Fitting a nanobody to a helical site on a Vibrio lipoprotein

The site on this Vibrio lipoprotein posed a mixed chemical problem: its largely helical surface interleaves aliphatic and aromatic side chains with polar and charged ones, so a binder has to cover the former without stranding the latter. None of these nanobodies was made or assayed, and all structures and binding effects are predictions.

Target sequence: MKKIQRSVLALSLLGLIAGCQLTASEPLQPTANQDIIESAKNELDGIEELEVSDEGVITFTQRLRTPGTYWIPARIKELSYDISCVQLSYFIDRGMVVKSAFLGARGRVEYYDMERCMKDTPFQ

Starting nanobody: QVQLVESGGGMVQPGGSLRLSCAASGFPFEIYLMSWVRRAPGKGPEWVSSINHDSSYILYADSVKGRFTISRDNAKNTLYLQMNSLKPEDTALYYCAKGVFPFFVSLDDWGQGTQVTVSS

A model of the two together, with the target as the first chain:
Amino acid sequence: MKKIQRSVLALSLLGLIAGCQLTASEPLQPTANQDIIESAKNELDGIEELEVSDEGVITFTQRLRTPGTYWIPARIKELSYDISCVQLSYFIDRGMVVKSAFLGARGRVEYYDMERCMKDTPFQ
Amino acid sequence: QVQLVESGGGMVQPGGSLRLSCAASGFPFEIYLMSWVRRAPGKGPEWVSSINHDSSYILYADSVKGRFTISRDNAKNTLYLQMNSLKPEDTALYYCAKGVFPFFVSLDDWGQGTQVTVSS
């Protein structure tokens, strides 16, 4: 039984003008409850490429394996959509955010939540 | 202890049909994307099809698209593959798998497979 007041830490910042920042500058906030985050940790703990944060972010990290190669934007888009919106869809649908980090030449970081998955759904 | 038990294989003539089943236990089946993978004689594993947790995304290899249909029943913890218009090239040992690209760590949870033989 956890009695830790973790939710109270978010309230320590209420003394500032937070309203404008919440509406304009924070595009991908996790909304998953603690039970979903715990389930993600339990089920994804053994997958080397994945990490689950306490805040509800699943981080997928992939490196280029062949020297002299580089990431292509279309490939990054396909992989980040597939991992987030297809493979991790159970957690996306329940308010988690997936961060995909593509390391190496011309790599980037992509973020998905349910809203972006719905907007980015490809025609197949 | 993850268990995946494939069944429904057999011998059929070209053009025939088979329906494969995969009974899952030991993990929360309804959370996972599930896949079918096959191994033809003398070849490495070849991905066939995948289905996400609620069946809202379904993917097929080009070689089976239009002939095979993947489905799942989360209440029964069961994955299915309906195979129609079978060809000799479909002869293989068929496995179900928990996850697929890029979640290759789930490959340790494969069952024994079910043999499909399409007579030539």

Numbering runs sequentially along each chain rather than by an antibody scheme, and every mutation is in the nanobody. Initially, CDR1 spanned target E43, V86, Q87, Y90 and F91, CDR2 lay along target Y81 to D93, and CDR3 touched target I83.

The first mutant combined D54T, Y57Q and L59G in CDR2. D54 had sat near the like charge of target D93, Y57 against target Y81 and V86, and L59 just within reach of target D82. It scored far below the start. No reliable pose emerged, so lost aromatic packing or a loosening by glycine are only guesses.

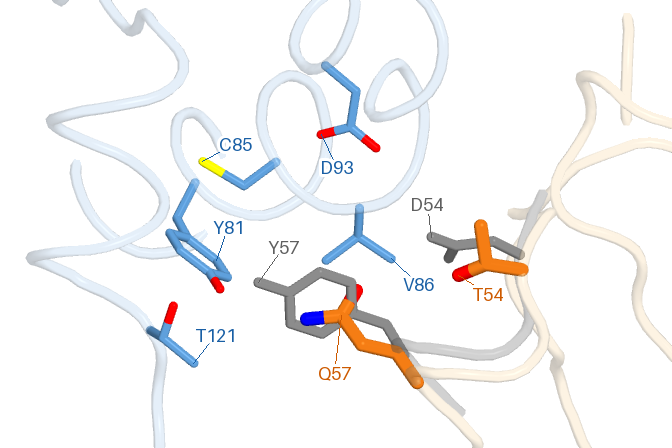
Y57Q and D54T near target Y81, V86 and D93, with old side chains gray, new ones orange and target residues blue. Only one of the repeated predictions is pictured each time, with dashes for its possible hydrogen bonds; the text follows the consensus of the predictions, so the two can differ.

H53Y replaced a CDR2 histidine that lay against target S89 and Y90, hydrogen bonding to the serine and the tyrosine's backbone. Predicted affinity rose, making this the running best. Y53 covered target S89, Y90 and D93 and hydrogen bonded to D93 and R94, suggesting that its longer reach helped.

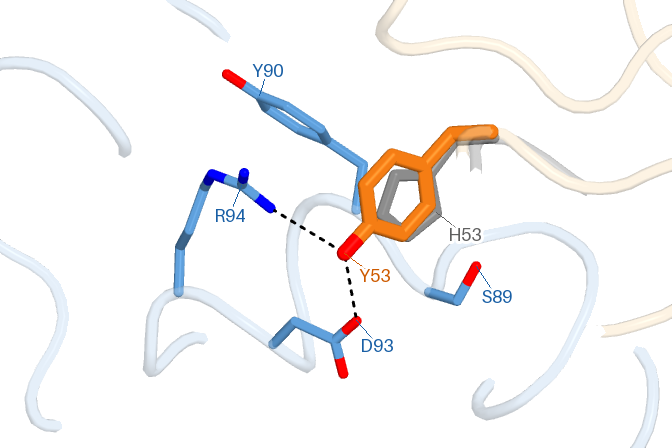
H53Y beside target S89, Y90, D93 and R94.

P28K and F103I changed a CDR1 proline resting on target E43 and a CDR3 ring touching target F60, I83 and Q87. The calculation was essentially indifferent, and neither was kept. K28 met E43 without forming a salt bridge, while I103 retained F60 and I83, hinting that the ring was dispensable.

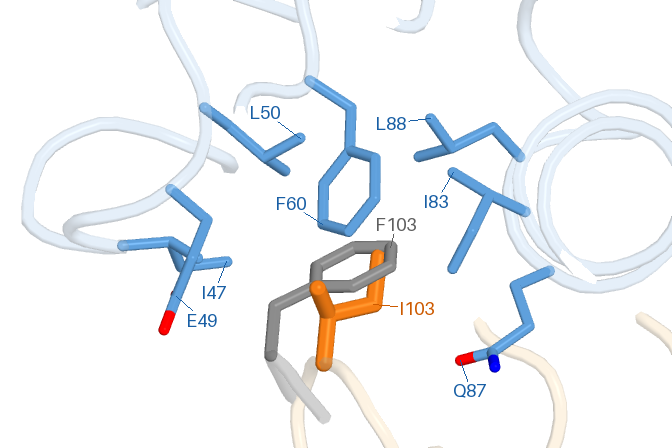
F103I among target L50, F60, I83, Q87 and L88.

Next came I31V in CDR1 and F104W in CDR3. I31 had contacted target E43 and Y90, and F104 target L44, I47, Q87 and L88. Predicted affinity hardly moved, so the running best stood. V31 touched Y90 and F91, and W104 kept only I47. A new hydrogen bond from nanobody Y32 to the target E43 backbone may have offset the lost packing.

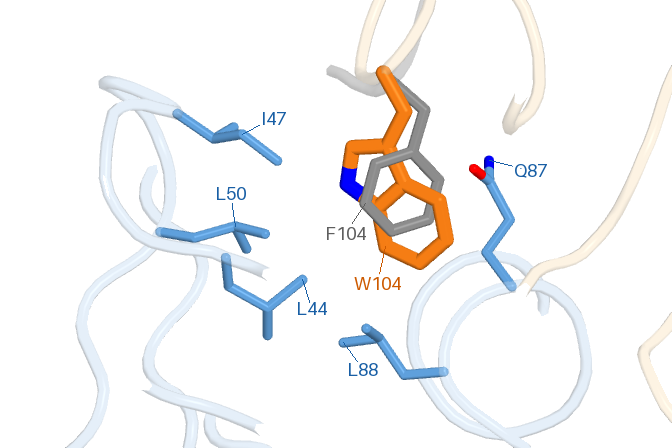
F104W near target L44, I47, Q87 and L88.

V100M and F103L altered CDR3, where V100 leaned on target Q87 and F103 on target F60, I83 and Q87. The pair was favored by the calculation and carried forward. M100 stayed on Q87, L103 added target L50 and L88 to the ring's contacts, and nanobody P102 gained I83. Branched leucine probably fitted this hydrophobic patch better, although neither mutation was tried alone.

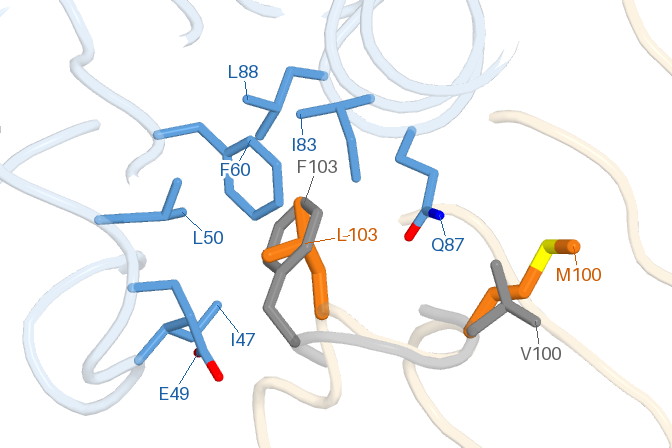
F103L and V100M with target L50, F60, I83, Q87 and L88.

Y53F, D54F and F101P were tried together. Y53 had hydrogen bonded to target D93 and R94, D54 lay near D93, and the backbone of F101 in CDR3 bonded to target Q87. Predicted affinity fell steeply, and the nanobody could not be placed with confidence. Phenylalanine lacks tyrosine's hydroxyl and proline lacks a backbone NH, so lost hydrogen bonds are a plausible cause.

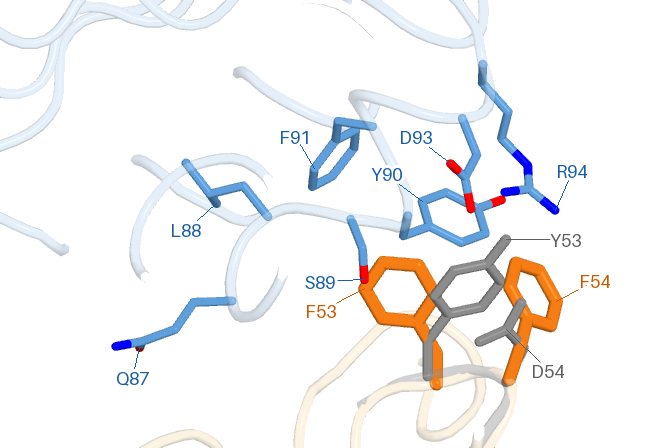
Y53F and D54F laid onto the earlier design's pose, near target Y90, D93 and R94.

M100D put a carboxylate where the CDR3 methionine lay against target Q87. This mutant scored below the running best. D100 still touched Q87 and made a backbone hydrogen bond to it, but the pose shifted, separating nanobody P102 from target F60 and nanobody L103 from target I83. A charge was probably hard to accommodate beside that nonpolar packing.

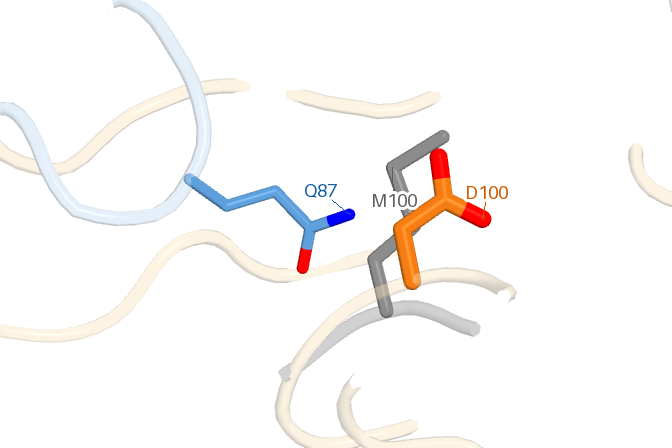
M100D next to target Q87.

In CDR2, D54F, Y57F and L59I replaced the aspartate near target D93, a tyrosine bonded to target Y81 and resting on V86, and a leucine grazing target D82 and V86. The calculation strongly disfavored them. F57 kept V86, but F54 and I59 found no lasting partners. The nanobody moved, losing the F101 backbone bond and the P102 packing, so the damage may have spread through CDR3.

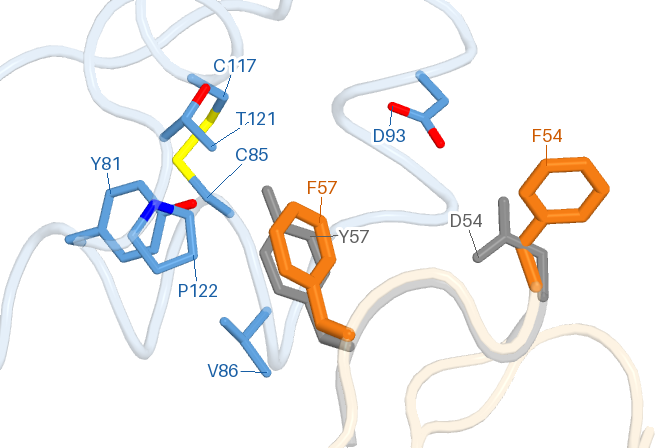
Y57F and D54F near target Y81, V86 and D93.

N52D and F101Y involved two hydrogen bonds, from N52 in CDR2 to target S89 and from the F101 backbone to target Q87. There was a large fall in predicted affinity. D52 only brushed target V86 and S89, Y101 made no stable contact, and nanobody Y57 lost its bond to target Y81. Aspartate cannot donate a hydrogen bond as asparagine does, which could explain part of the fall.

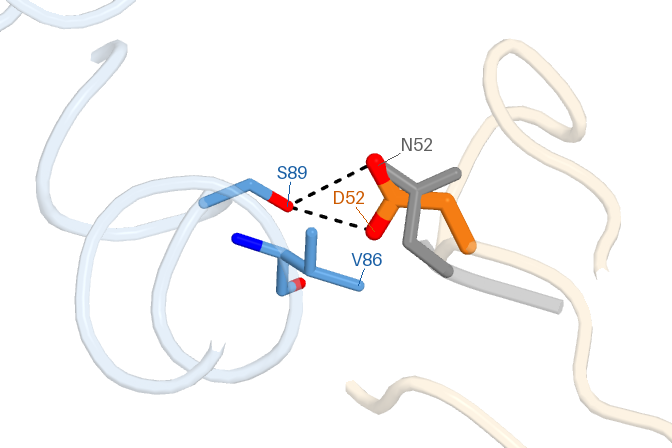
N52D beside target V86 and S89.

L33Y enlarged a CDR1 leucine seated on target V86 and Q87, while D54K reversed the charge near target D93. Together they scored far below the running best. Yet Y33 kept both contacts and K54 formed a salt bridge with D93, so the contacts do not explain the result.

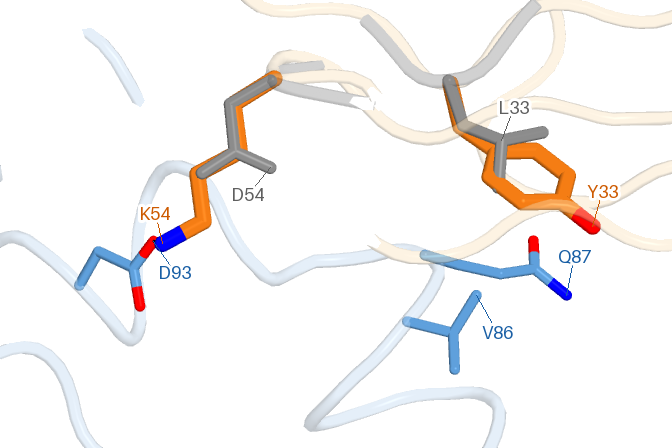
L33Y and D54K with target V86, Q87 and D93.

Y32K and L33V changed CDR1 neighbors, the tyrosine touching and hydrogen bonding to target E43 and the leucine covering target V86 and Q87. The mutant was heavily disfavored by the calculation. K32 made a salt bridge with E43 and V33 kept the leucine's partners, but the pose shifted. The backbone bond to Q87 passed from nanobody F101 to M100, and contacts with target Y81 and F60 were lost, perhaps outweighing the ion pair.

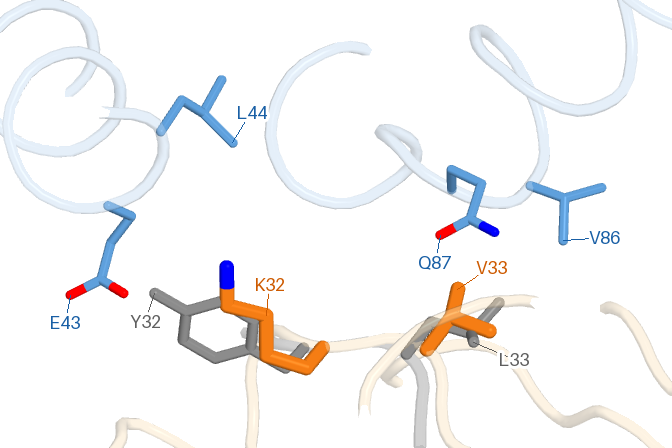
L33V and Y32K near target E43, L44, V86 and Q87.

Y53H restored the original histidine in place of the tyrosine bonded to target D93 and R94. It scored about level with the running best, and Y53 stayed. H53 hydrogen bonded to target S89, D93 and the Y90 backbone, apparently an equivalent arrangement. Tyrosine's earlier advantage therefore seemed to depend on the surrounding design.

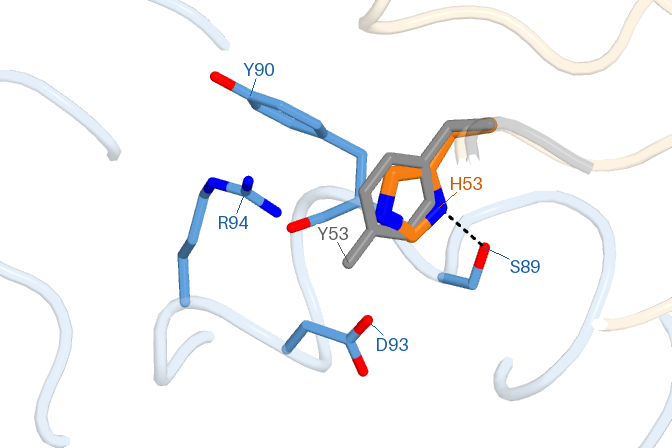
Y53H beside target S89, Y90, D93 and R94.

M100L, P102G and V105K reworked CDR3, where M100 had touched target Q87, P102 target F60 and I83, and V105 target I47. Predicted affinity fell. L100 held Q87 and K105 formed a salt bridge with target E48, but G102 had no persistent contact, F101 lost its backbone bond, and L103 left target L50 and L88. The proline may have been bracing the loop as well as packing.

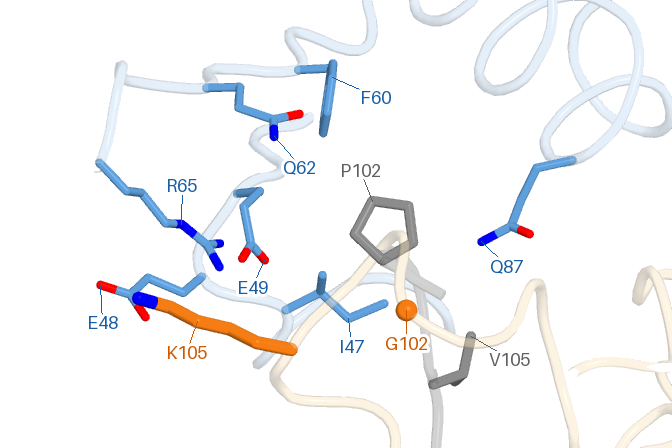
P102G and V105K near target I47, E48, F60 and Q87.

Y32L and L59F replaced the CDR1 tyrosine bonded to target E43 and the CDR2 leucine skimming target D82 and V86. The calculation disfavored the pair. F59 settled against V86, but L32 disengaged from the target, and losing that hold on E43 was the likelier cost.

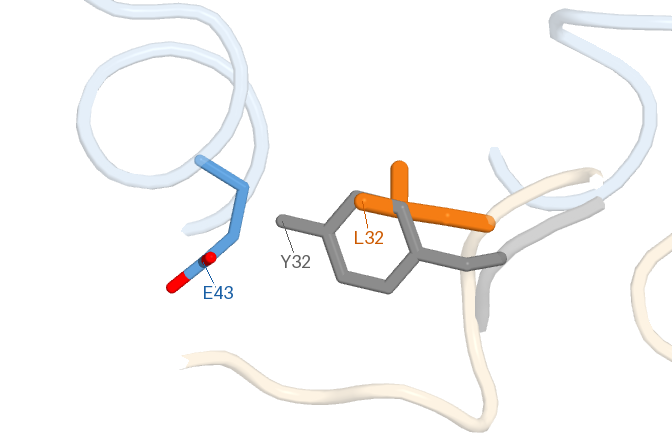
Y32L beside target E43.

P28T, Y32F and Y57H changed two CDR1 residues lying on target E43, including the tyrosine bonded to it, and the CDR2 tyrosine contacting target Y81 and V86. This mutant scored above the running best and replaced it. T28 now hydrogen bonded to E43, F32 lay against target E43 and L44, and H57 kept V86 without the Y81 bond. Nanobody I31 gained target F91, while L103 lost target I83. Threonine may have taken over the polar role of Y32, leaving the ring free to pack, but the three contributions cannot be separated.

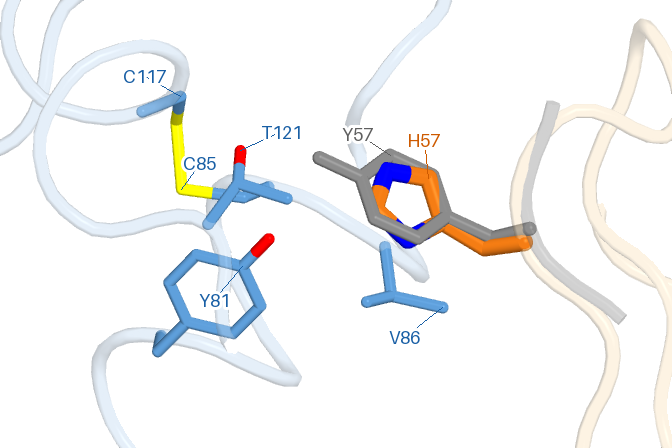
Y57H near target Y81, C85 and V86.

That mutant was the best overall. Carrying P28T, Y32F, H53Y, Y57H, V100M and F103L, it scored far above the start and had a confidently predicted interface.

Final nanobody: QVQLVESGGGMVQPGGSLRLSCAASGFTFEIFLMSWVRRAPGKGPEWVSSINYDSSHILYADSVKGRFTISRDNAKNTLYLQMNSLKPEDTALYYCAKGMFPLFVSLDDWGQGTQVTVSS

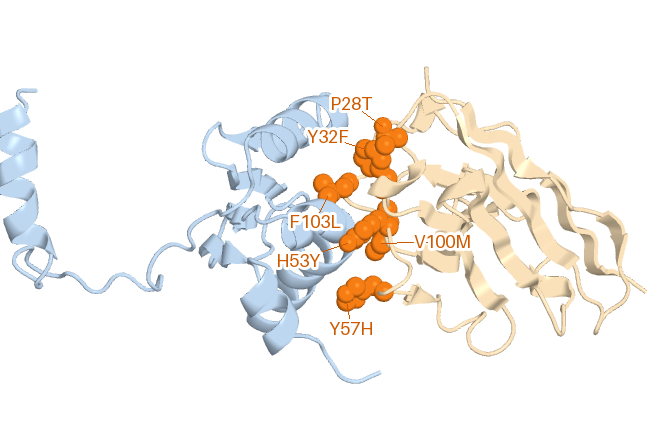
The final complex, with the target pale blue, the nanobody pale orange and side chains that differ from the start as orange spheres.

Against this target, the predictions favor a nonpolar CDR3, with methionine at 100 on target Q87, the backbone of 101 bonded to that glutamine, and proline at 102 and leucine at 103 covering target L50, F60, I83 and L88. In CDR1 they favor an aromatic ring at 32, a neutral hydrogen bond donor for target E43 at 28 or 32, an aliphatic residue at 31 by target Y90 and F91, and leucine at 33 on target V86 and Q87. In CDR2 they favor asparagine at 52 for target S89, and a polar ring, tyrosine or histidine, both at 53 near target D93 and at 57 on target V86.

The predictions argue against aspartate at 100 and against combinations that disturb the CDR3 packing. Every mutant that gained a salt bridge or replaced nanobody D54 was disfavored, although each carried other mutations too. On that evidence, the calculation favors preserving packing and hydrogen bonds over pairing up charges.